Interviewer: Let's begin with the patch of target that the binder covers. The target is a DUF2203 domain-containing protein from Nitrospinota, possibly one domain of it; the binder is a nanobody. I'll number each chain sequentially as shown.

Target: MVANKKFFTVTEANSLIPRLLIDIPKIQKLSERLETDFPDVAQARRNAHLNGGSMHGAEYLRVAKVFQSMIKDLEEKGCILKGIEHGLVDFLGLIEGREVYLCWKLPEQKIEFWHDINGGFAGRRKIQPGDIQEPEPE
Starting nanobody: QVQLVESGGGLVQPGRSLRLSCAASGYINIRIYAAWYRQAPGKQRELVASITFYGSTNYADSVKGRFTISRDNGKNTVYLQMNSLKPEDTAVYYCNVNDRTYWGQGTQVTVSS

Folding the sequences together gives this model.
Amino acid sequence: MVANKKFFTVTEANSLIPRLLIDIPKIQKLSERLETDFPDVAQARRNAHLNGGSMHGAEYLRVAKVFQSMIKDLEEKGCILKGIEHGLVDFLGLIEGREVYLCWKLPEQKIEFWHDINGGFAGRRKIQPGDIQEPEPE
Amino acid sequence: QVQLVESGGGLVQPGRSLRLSCAASGYINIRIYAAWYRQAPGKQRELVASITFYGSTNYADSVKGRFTISRDNGKNTVYLQMNSLKPEDTAVYYCNVNDRTYWGQGTQVTVSS
């Protein structure tokens, strides 16, 4: 009933990077479409319902559904999408028993940085060998 | 371009409540990650609360149980309900979206007798 946090190792987070390299750009494009191609969301939705055949309204709903589904999949895996525009993803992890975010940004090929919960992307630091030492029996 | 406007701050006595609001303007489909930070005089800015697209929340230990982050997507607004305020909560509170890319101007919260 407790234990509601998943902590990633660097290895676990790295296993998701190949998918992020594919999916984050797709999410970025869908977000851009939703922001620019449908300036009146309420109008697009009404046109889909009232006119029975408005392709703009139906297209909006289809794009929105794919966008939401892709983000849902990321969050279910424990990826914290912090920013779409810059492709920022964090993973909750531990360094020396402290909660941190393992930090990734498109198009980085692997996890090489972390930051404090308070620090964000701008405060990220490179992972050092000593930062991921296992406690005893190390 | 994204603009964020915080409101709801003020001077209150210990034990009282405040509700902060952060309204986003411009066209925004960036309610993916939103957070409240605070900065007391002479201190570093610190994360207070955050919320993800599907509503997962995180809180600083010092506010857990007293503060609640929430969001109204229809109004494009993020809220911070602050209960049982303490003098230690005195700070400028900032709304942040897109992991420190977009910031508001801040709203002052002062908790004093």

What does the surface look like?

Designer: It is mixed. Target helices offer oily L34, F67 and I71 among charged E35, R45, R46, K72 and E75. Beside them, strands present I80, K82 and L88. The nanobody's CDR1 and CDR2 cover most of this, and CDR3 reaches K82. The structures and the rankings are both model predictions, so real experiments could show different binding effects.

Interviewer: Step 1 joins two replacements, N29→R in CDR1 + T52→K in CDR2. Is predicted binding up, down or flat?

Designer: Down, by prediction. In the parent, N29 only grazes target F67, while T52 hydrogen-bonds to target E75. The variant gets no pose reliable enough to show new contacts. Lysine's charge should suit E75, so simple chemistry doesn't explain the loss, and the pair can't be separated. The parent stays.

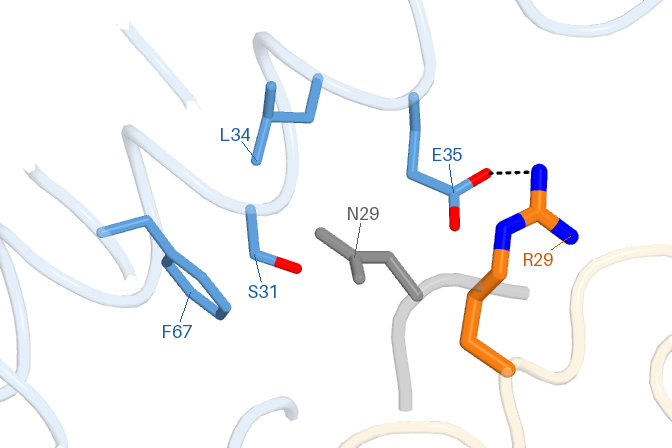
Close-up of N29→R near target S31, L34, E35 and F67, with the old side chain gray, the new one orange and the target blue. In every panel, a dashed line is a polar contact in that particular model; the discussion ignores those that don't recur across predictions.

Interviewer: Step 2 stays in CDR2: T52→L + Y54→R. How does it affect the bound state?

Designer: The model expects it to be destabilised. T52 bonds to E75; Y54 packs on target I71, K72 and E75, and its side chain hydrogen-bonds to the backbone of Q68. No trustworthy pose replaces these. Arginine may be unwelcome near positive K72, though leucine could equally be at fault. The parent is unchanged.

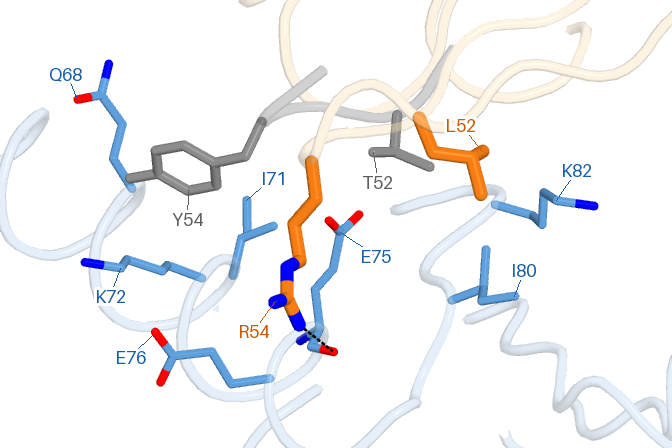
Close-up of Y54→R and T52→L, with target Q68, I71, K72, E75, E76, I80 and K82.

Interviewer: Step 3 pairs Y33→I in CDR1 with D99→S in CDR3. Is it worth synthesizing if the goal is a better predicted binder?

Designer: No, the model predicts weaker binding. Y33 packs on target I80 and K82. D99 packs on K82 and L88 and shares a backbone-to-backbone hydrogen bond with K82. The variant's pose is too uncertain to read. Both new side chains are smaller, so they may cover less of the target. We keep the parent.

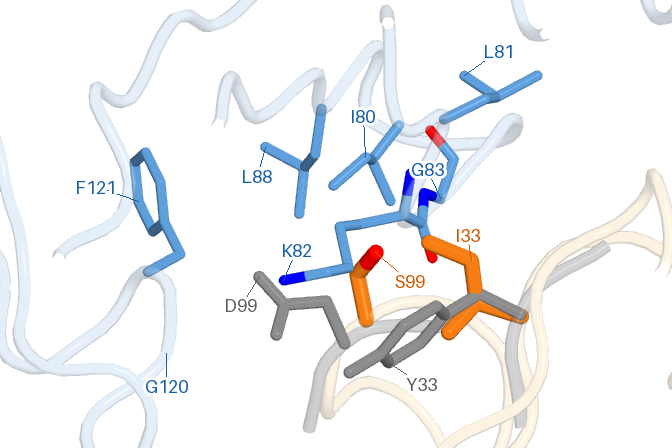
Close-up of D99→S and Y33→I, laid onto the parent's pose, with target I80, L81, K82, G83, L88, G120 and F121.

Interviewer: Step 4 is a single replacement in CDR2, F53→Y. Would it disrupt predicted binding?

Designer: No, predicted binding looks undisturbed. Either residue packs on target Q68 and I71, and its backbone hydrogen-bonds to E75. Binder N58 also gains a hydrogen bond to target Y101, without a visible benefit. The likely reason is that both side chains are aromatic and similar in size. F53 remains in the parent.

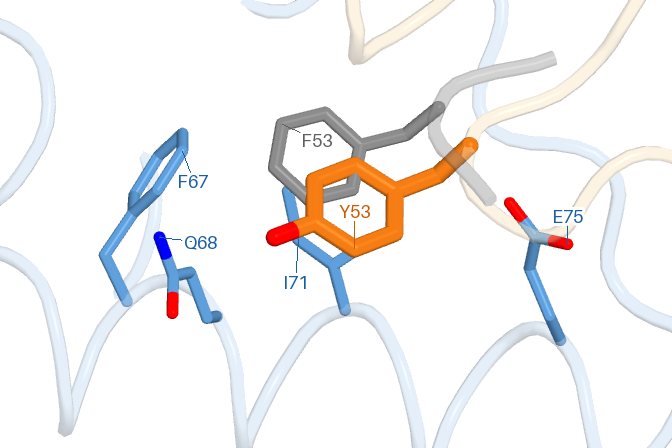
Close-up of F53→Y, with target F67, Q68, I71 and E75.

Interviewer: Step 5 combines I28→L in CDR1 with D99→Q in CDR3. How would you describe the impact?

Designer: Positive, most likely, by prediction. I28 merely brushes target E35, whereas L28 packs on L34, E35 and Y60. Q99 keeps the backbone bond and packing at K82 but gives up L88. Leucine's new oily contact with L34 may help, though the pair hides each share. Both replacements enter the parent.

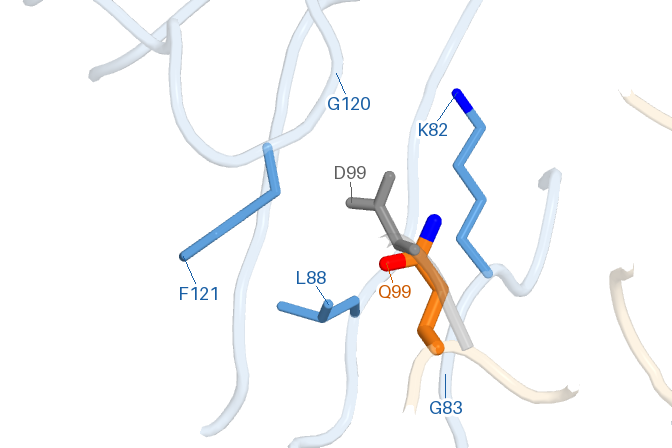
Close-up of D99→Q, with target K82, G83, L88, G120 and F121.

Interviewer: Step 6 tests Y33→Q alone. How does it stack up against the parent?

Designer: Far behind it, by prediction. Y33 packs on target K82 in this parent, and the glutamine variant has no dependable pose. With only one change, the loss belongs to this position. Glutamine is polar and has no ring, which probably makes it a poor stand-in here. Y33 stays.

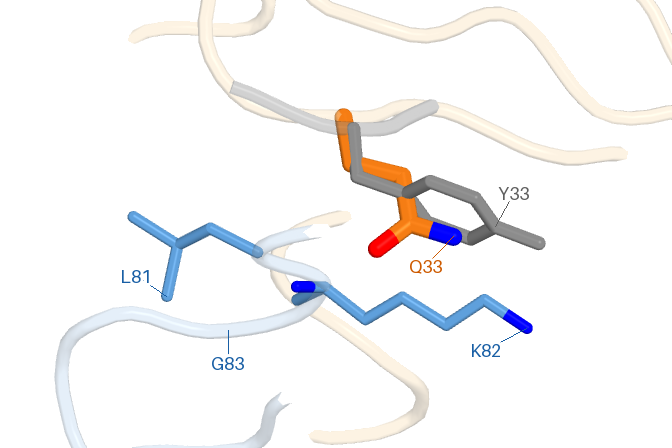
Close-up of Y33→Q, laid onto the parent's pose, with target L81, K82 and G83.

Interviewer: Step 7 is L28→I + Y54→F. Up, down or flat?

Designer: Down, and by a large predicted margin. L28 packs on target L34, E35 and Y60; Y54 packs on K72 and E75 and bonds to the backbone of Q68. The new pose can't be trusted. Isoleucine is still oily and phenylalanine still aromatic, so the contacts don't explain so big a drop. Neither is carried forward.

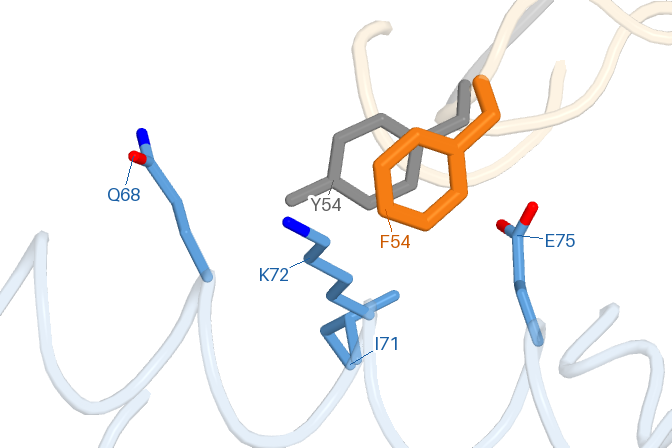
Close-up of Y54→F, laid onto the parent's pose, with target Q68, I71, K72 and E75.

Interviewer: Step 8 changes neighbours in CDR2, F53→Y + Y54→F. What happens to the bound state?

Designer: It is unaltered, as far as the model can tell. Y53 adds packing on target F67. F54 loses the side-chain bond to Q68's backbone but packs on Q68, I71, K72 and E75. Elsewhere, binder I32 leaves I71. Gains and losses may roughly cancel. The parent keeps F53 and Y54.

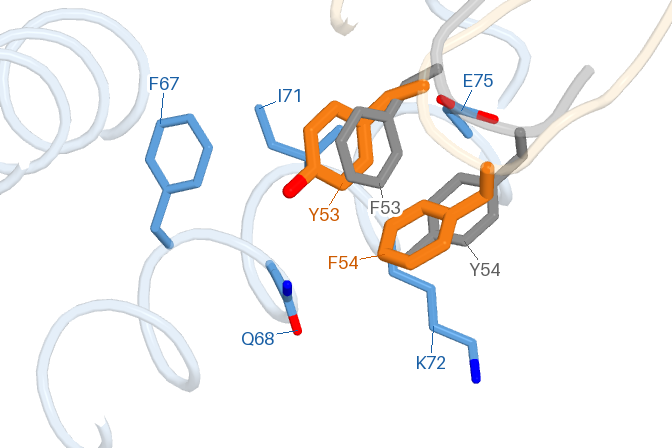
Close-up of Y54→F and F53→Y, with target F67, Q68, I71, K72 and E75.

Interviewer: Step 9 is N29→Y in CDR1 + F53→Y in CDR2. Worth synthesizing?

Designer: Yes, likely worth it on the prediction. N29 has no steady target contact, while Y29 packs on E35. Y53 keeps its predecessor's contacts and adds a hydrogen bond to Q68, though L28 lets go of L34 and E35. The larger Y29 may simply reach more of the target, but the pair isn't separated. Both join the parent.

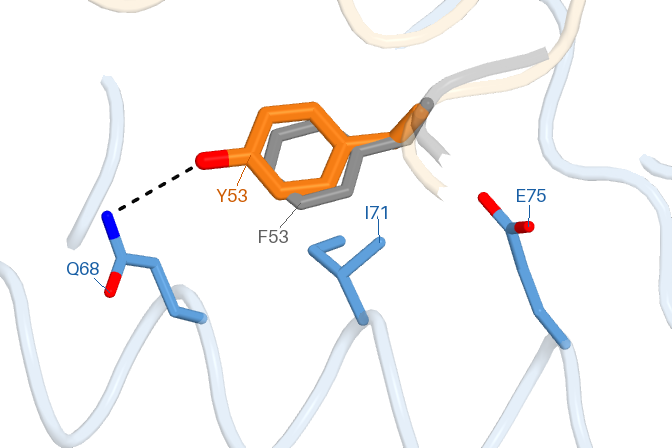
Close-up of F53→Y, with target Q68, I71 and E75.

Interviewer: Step 10 is Y29→I + Q99→D. Would that disrupt predicted binding?

Designer: Yes, predicted binding is disrupted. I29 loses the contact with target E35. D99 packs on K82 and L88 and regains the backbone bond to K82, yet the pose shifts and I32 leaves F67. Losing the larger Y29 may outweigh the contacts gained at 99, but that is unproven. Y29 and Q99 stay.

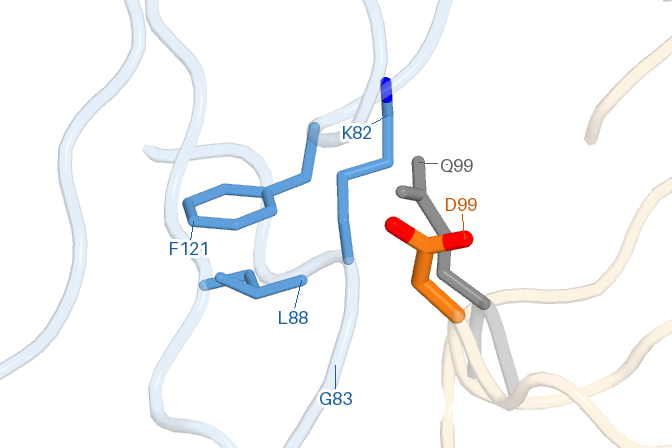
Close-up of Q99→D, with target K82, G83, L88 and F121.

Interviewer: Step 11 makes two CDR1 replacements, I30→Y + Y33→D. What is the impact?

Designer: Negative, most likely, and large in the prediction. I30 sits at the edge of target S31 and E35; Y33 packs on I80 and K82. The model settles on no firm pose for the variant. Aspartate could attract K82, but it is a small, charged group beside oily I80, which may be the problem. I30→Y could also contribute. The parent stands.

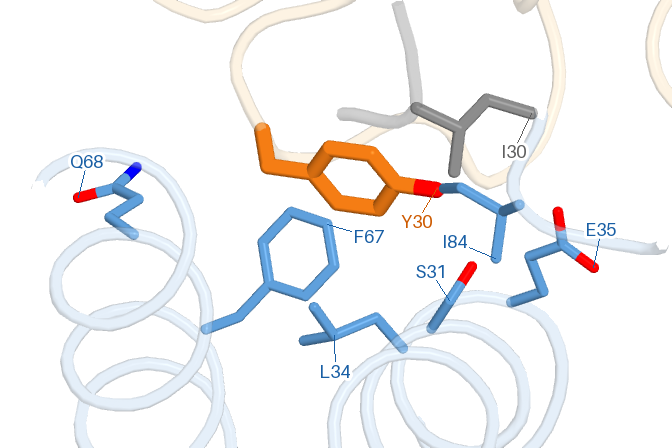
Close-up of I30→Y, laid onto the parent's pose, with target S31, L34, E35, F67, Q68 and I84.

Interviewer: Step 12 removes two hydroxyls, Y33→F + Y54→F. How does it compare with the parent?

Designer: Ahead of it, the model predicts. F33 still packs on target I80 and K82. F54 gives up the side-chain bond to Q68's backbone, but packs on Q68 as well as I71, K72 and E75. Two less polar rings may suit the oily parts of this surface, with the credit shared. Both are carried forward.

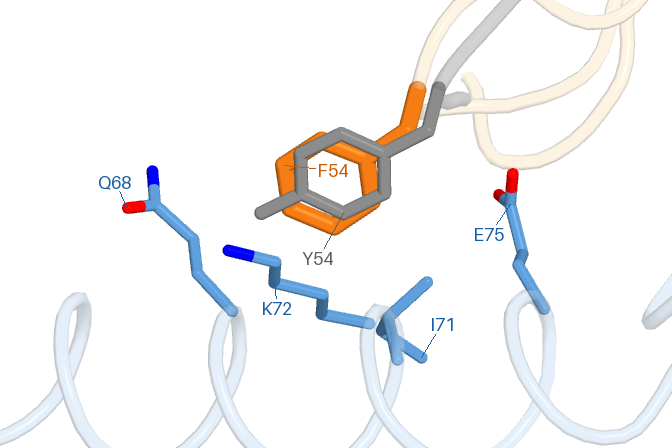
Close-up of Y54→F, with target Q68, I71, K72 and E75.

Interviewer: Step 13 is Y53→F in CDR2 + N98→Y in CDR3. Up, down or flat?

Designer: Down, far down in the prediction. F53 loses packing on target F67 and the hydrogen bond to Q68. Y98 packs on G83, where N98 made only marginal contact. The pose shifts, costing Y27 its contact with R46 and L28 its contact with A42. The bulk of Y98 may be responsible, but the pair leaves that open. The parent holds.

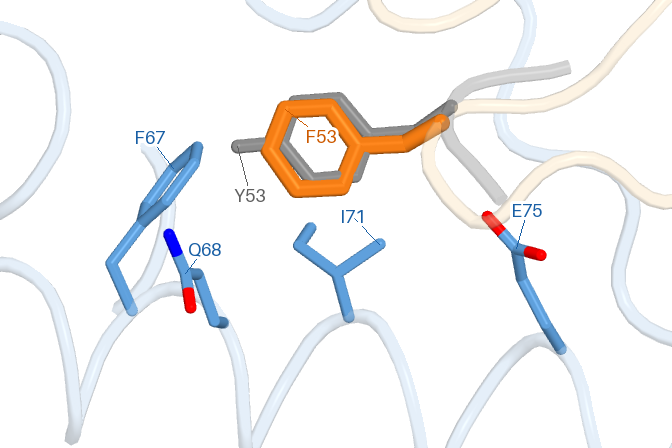
Close-up of Y53→F, with target F67, Q68, I71 and E75.

Interviewer: Step 14 is Y27→P in CDR1 + Y53→R in CDR2. How does the bound state fare?

Designer: It is strongly destabilised, by prediction. Y27 packs on target R46; Y53 packs on F67, Q68 and I71 and hydrogen-bonds to Q68. No credible pose shows what follows. Both replacements remove an aromatic ring, a plausible cause, but their effects can't be told apart. Both tyrosines stay.

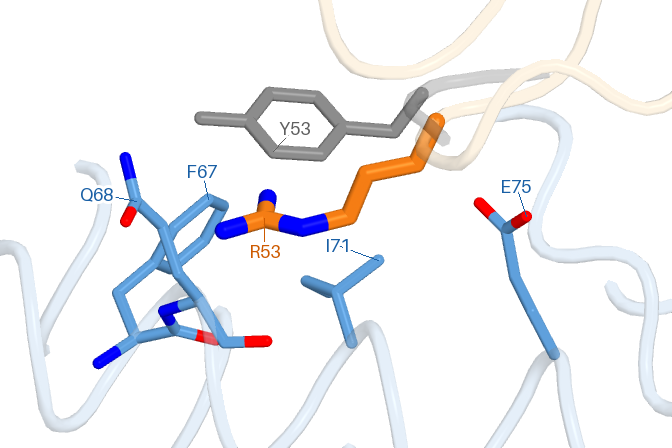
Close-up of Y53→R, laid onto the parent's pose, with target F67, Q68, I71 and E75.

Interviewer: Step 15 is R31→I alone, in CDR1. Worth synthesizing?

Designer: Yes, likely worth it, since the model ranks its predicted binding above the parent's. Yet neither R31 nor I31 makes a steady target contact, so the contacts don't explain the gain. I31 joins the parent.

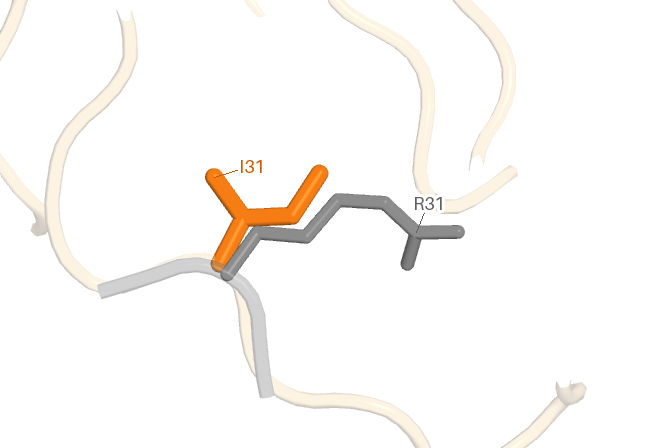
Close-up of R31→I, where no target residue is close enough to be drawn.

Interviewer: Step 16 trims two CDR1 residues, Y27→A + F33→V. Does that disrupt predicted binding?

Designer: Yes, according to the prediction. Y27 packs on target R45 and R46, with a backbone bond to R45; A27 touches only A42. V33 keeps K82 but loses I80. The T52 and Y53 bonds to E75 vanish too. Smaller side chains probably cover too little here, though the blame is shared. The parent remains.

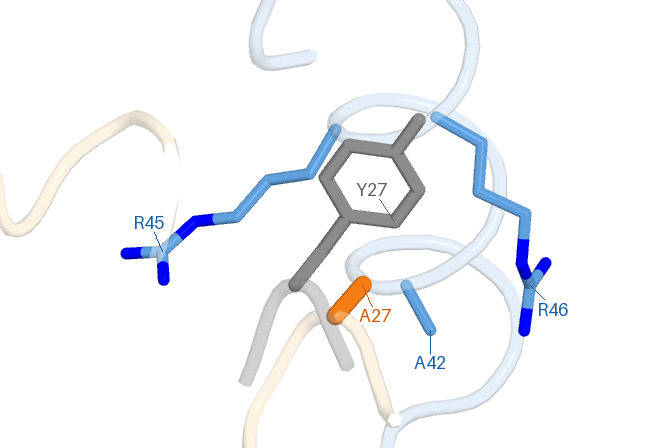
Close-up of Y27→A, with target A42, R45 and R46.

Interviewer: Step 17 is F54→Y + N58→M, both in CDR2. What is the impact?

Designer: Negligible, most likely, by prediction. Y54 keeps F54's contacts and adds a side-chain bond to the backbone of target Q68. M58 packs on L92 and I117, where N58 barely reached Y101 and I117. The added contacts bring no predicted gain, and nothing in them says why. F54 and N58 stay.

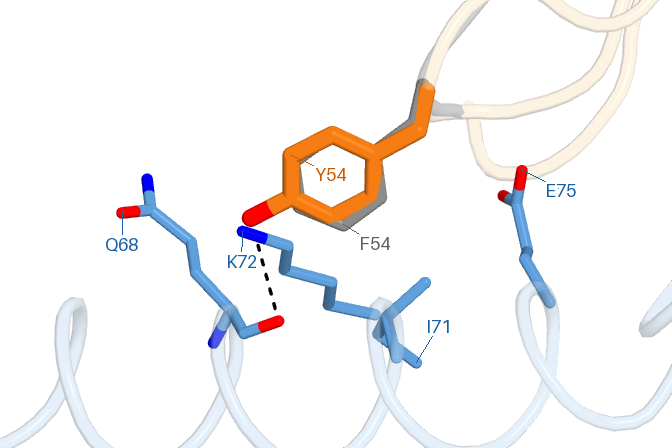
Close-up of F54→Y, with target Q68, I71, K72 and E75.

Interviewer: Step 18 is F33→S alone. How does it stack up against the parent?

Designer: Behind it, by prediction. S33 hydrogen-bonds to the backbone of target K82 and still packs on K82, but loses I80. The bonds from T52 and Y53 to E75 also disappear. Serine is probably too small and polar to replace the ring. F33 stays.

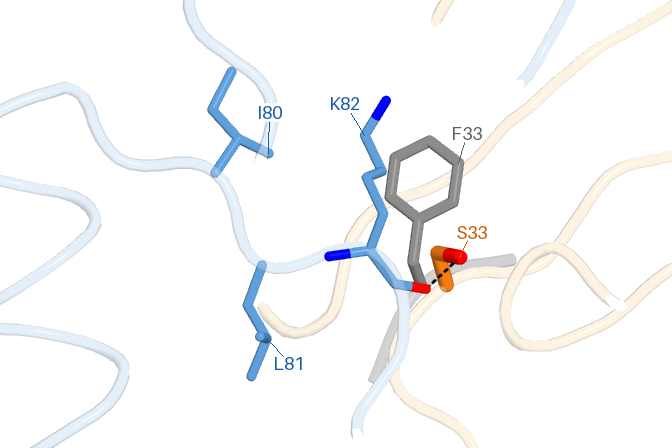
Close-up of F33→S, with target I80, L81 and K82.

Interviewer: Which design is best overall?

Designer: The parent set at step 15, predicted to bind far better than the start. It carries I28→L, N29→Y, R31→I, Y33→F, F53→Y, Y54→F and D99→Q.

Final nanobody: QVQLVESGGGLVQPGRSLRLSCAASGYLYIIIFAAWYRQAPGKQRELVASITYFGSTNYADSVKGRFTISRDNGKNTVYLQMNSLKPEDTAVYYCNVNQRTYWGQGTQVTVSS

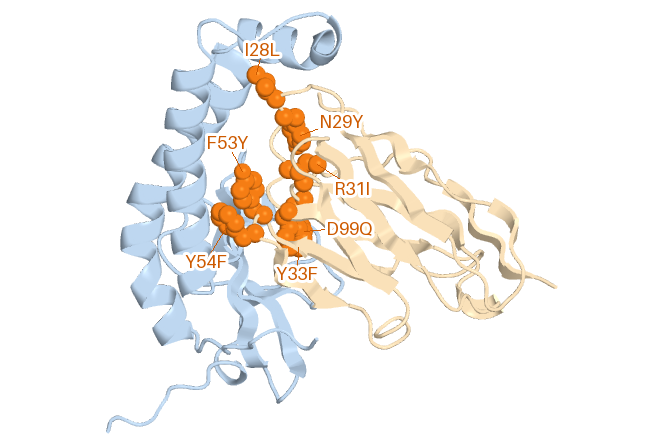
The whole final complex, target pale blue and binder pale orange, with side chains that differ from the start as orange spheres.

Interviewer: So what does this target want from a binder?

Designer: The predictions most clearly favor an aromatic ring at 33, against target I80 and K82. Glutamine and serine each lose there alone, and isoleucine, aspartate and valine lose in pairs. Rings also suit 53 and 54, over F67, Q68, I71, K72 and E75; phenylalanine and tyrosine often rank alike, while arginine appears only in losing pairs.

With less certainty, keep tyrosine at 27 by R45 and R46, leucine at 28, tyrosine at 29, threonine at 52 for E75, and glutamine at 99 by K82. The evidence for these comes from combined replacements. Isoleucine at 31 is favored on its own, for reasons the contacts don't show. Avoid small or charged side chains at 33, and be wary of arginine at 53 or 54 and of bulk at 98. Extra contacts alone don't promise a better prediction.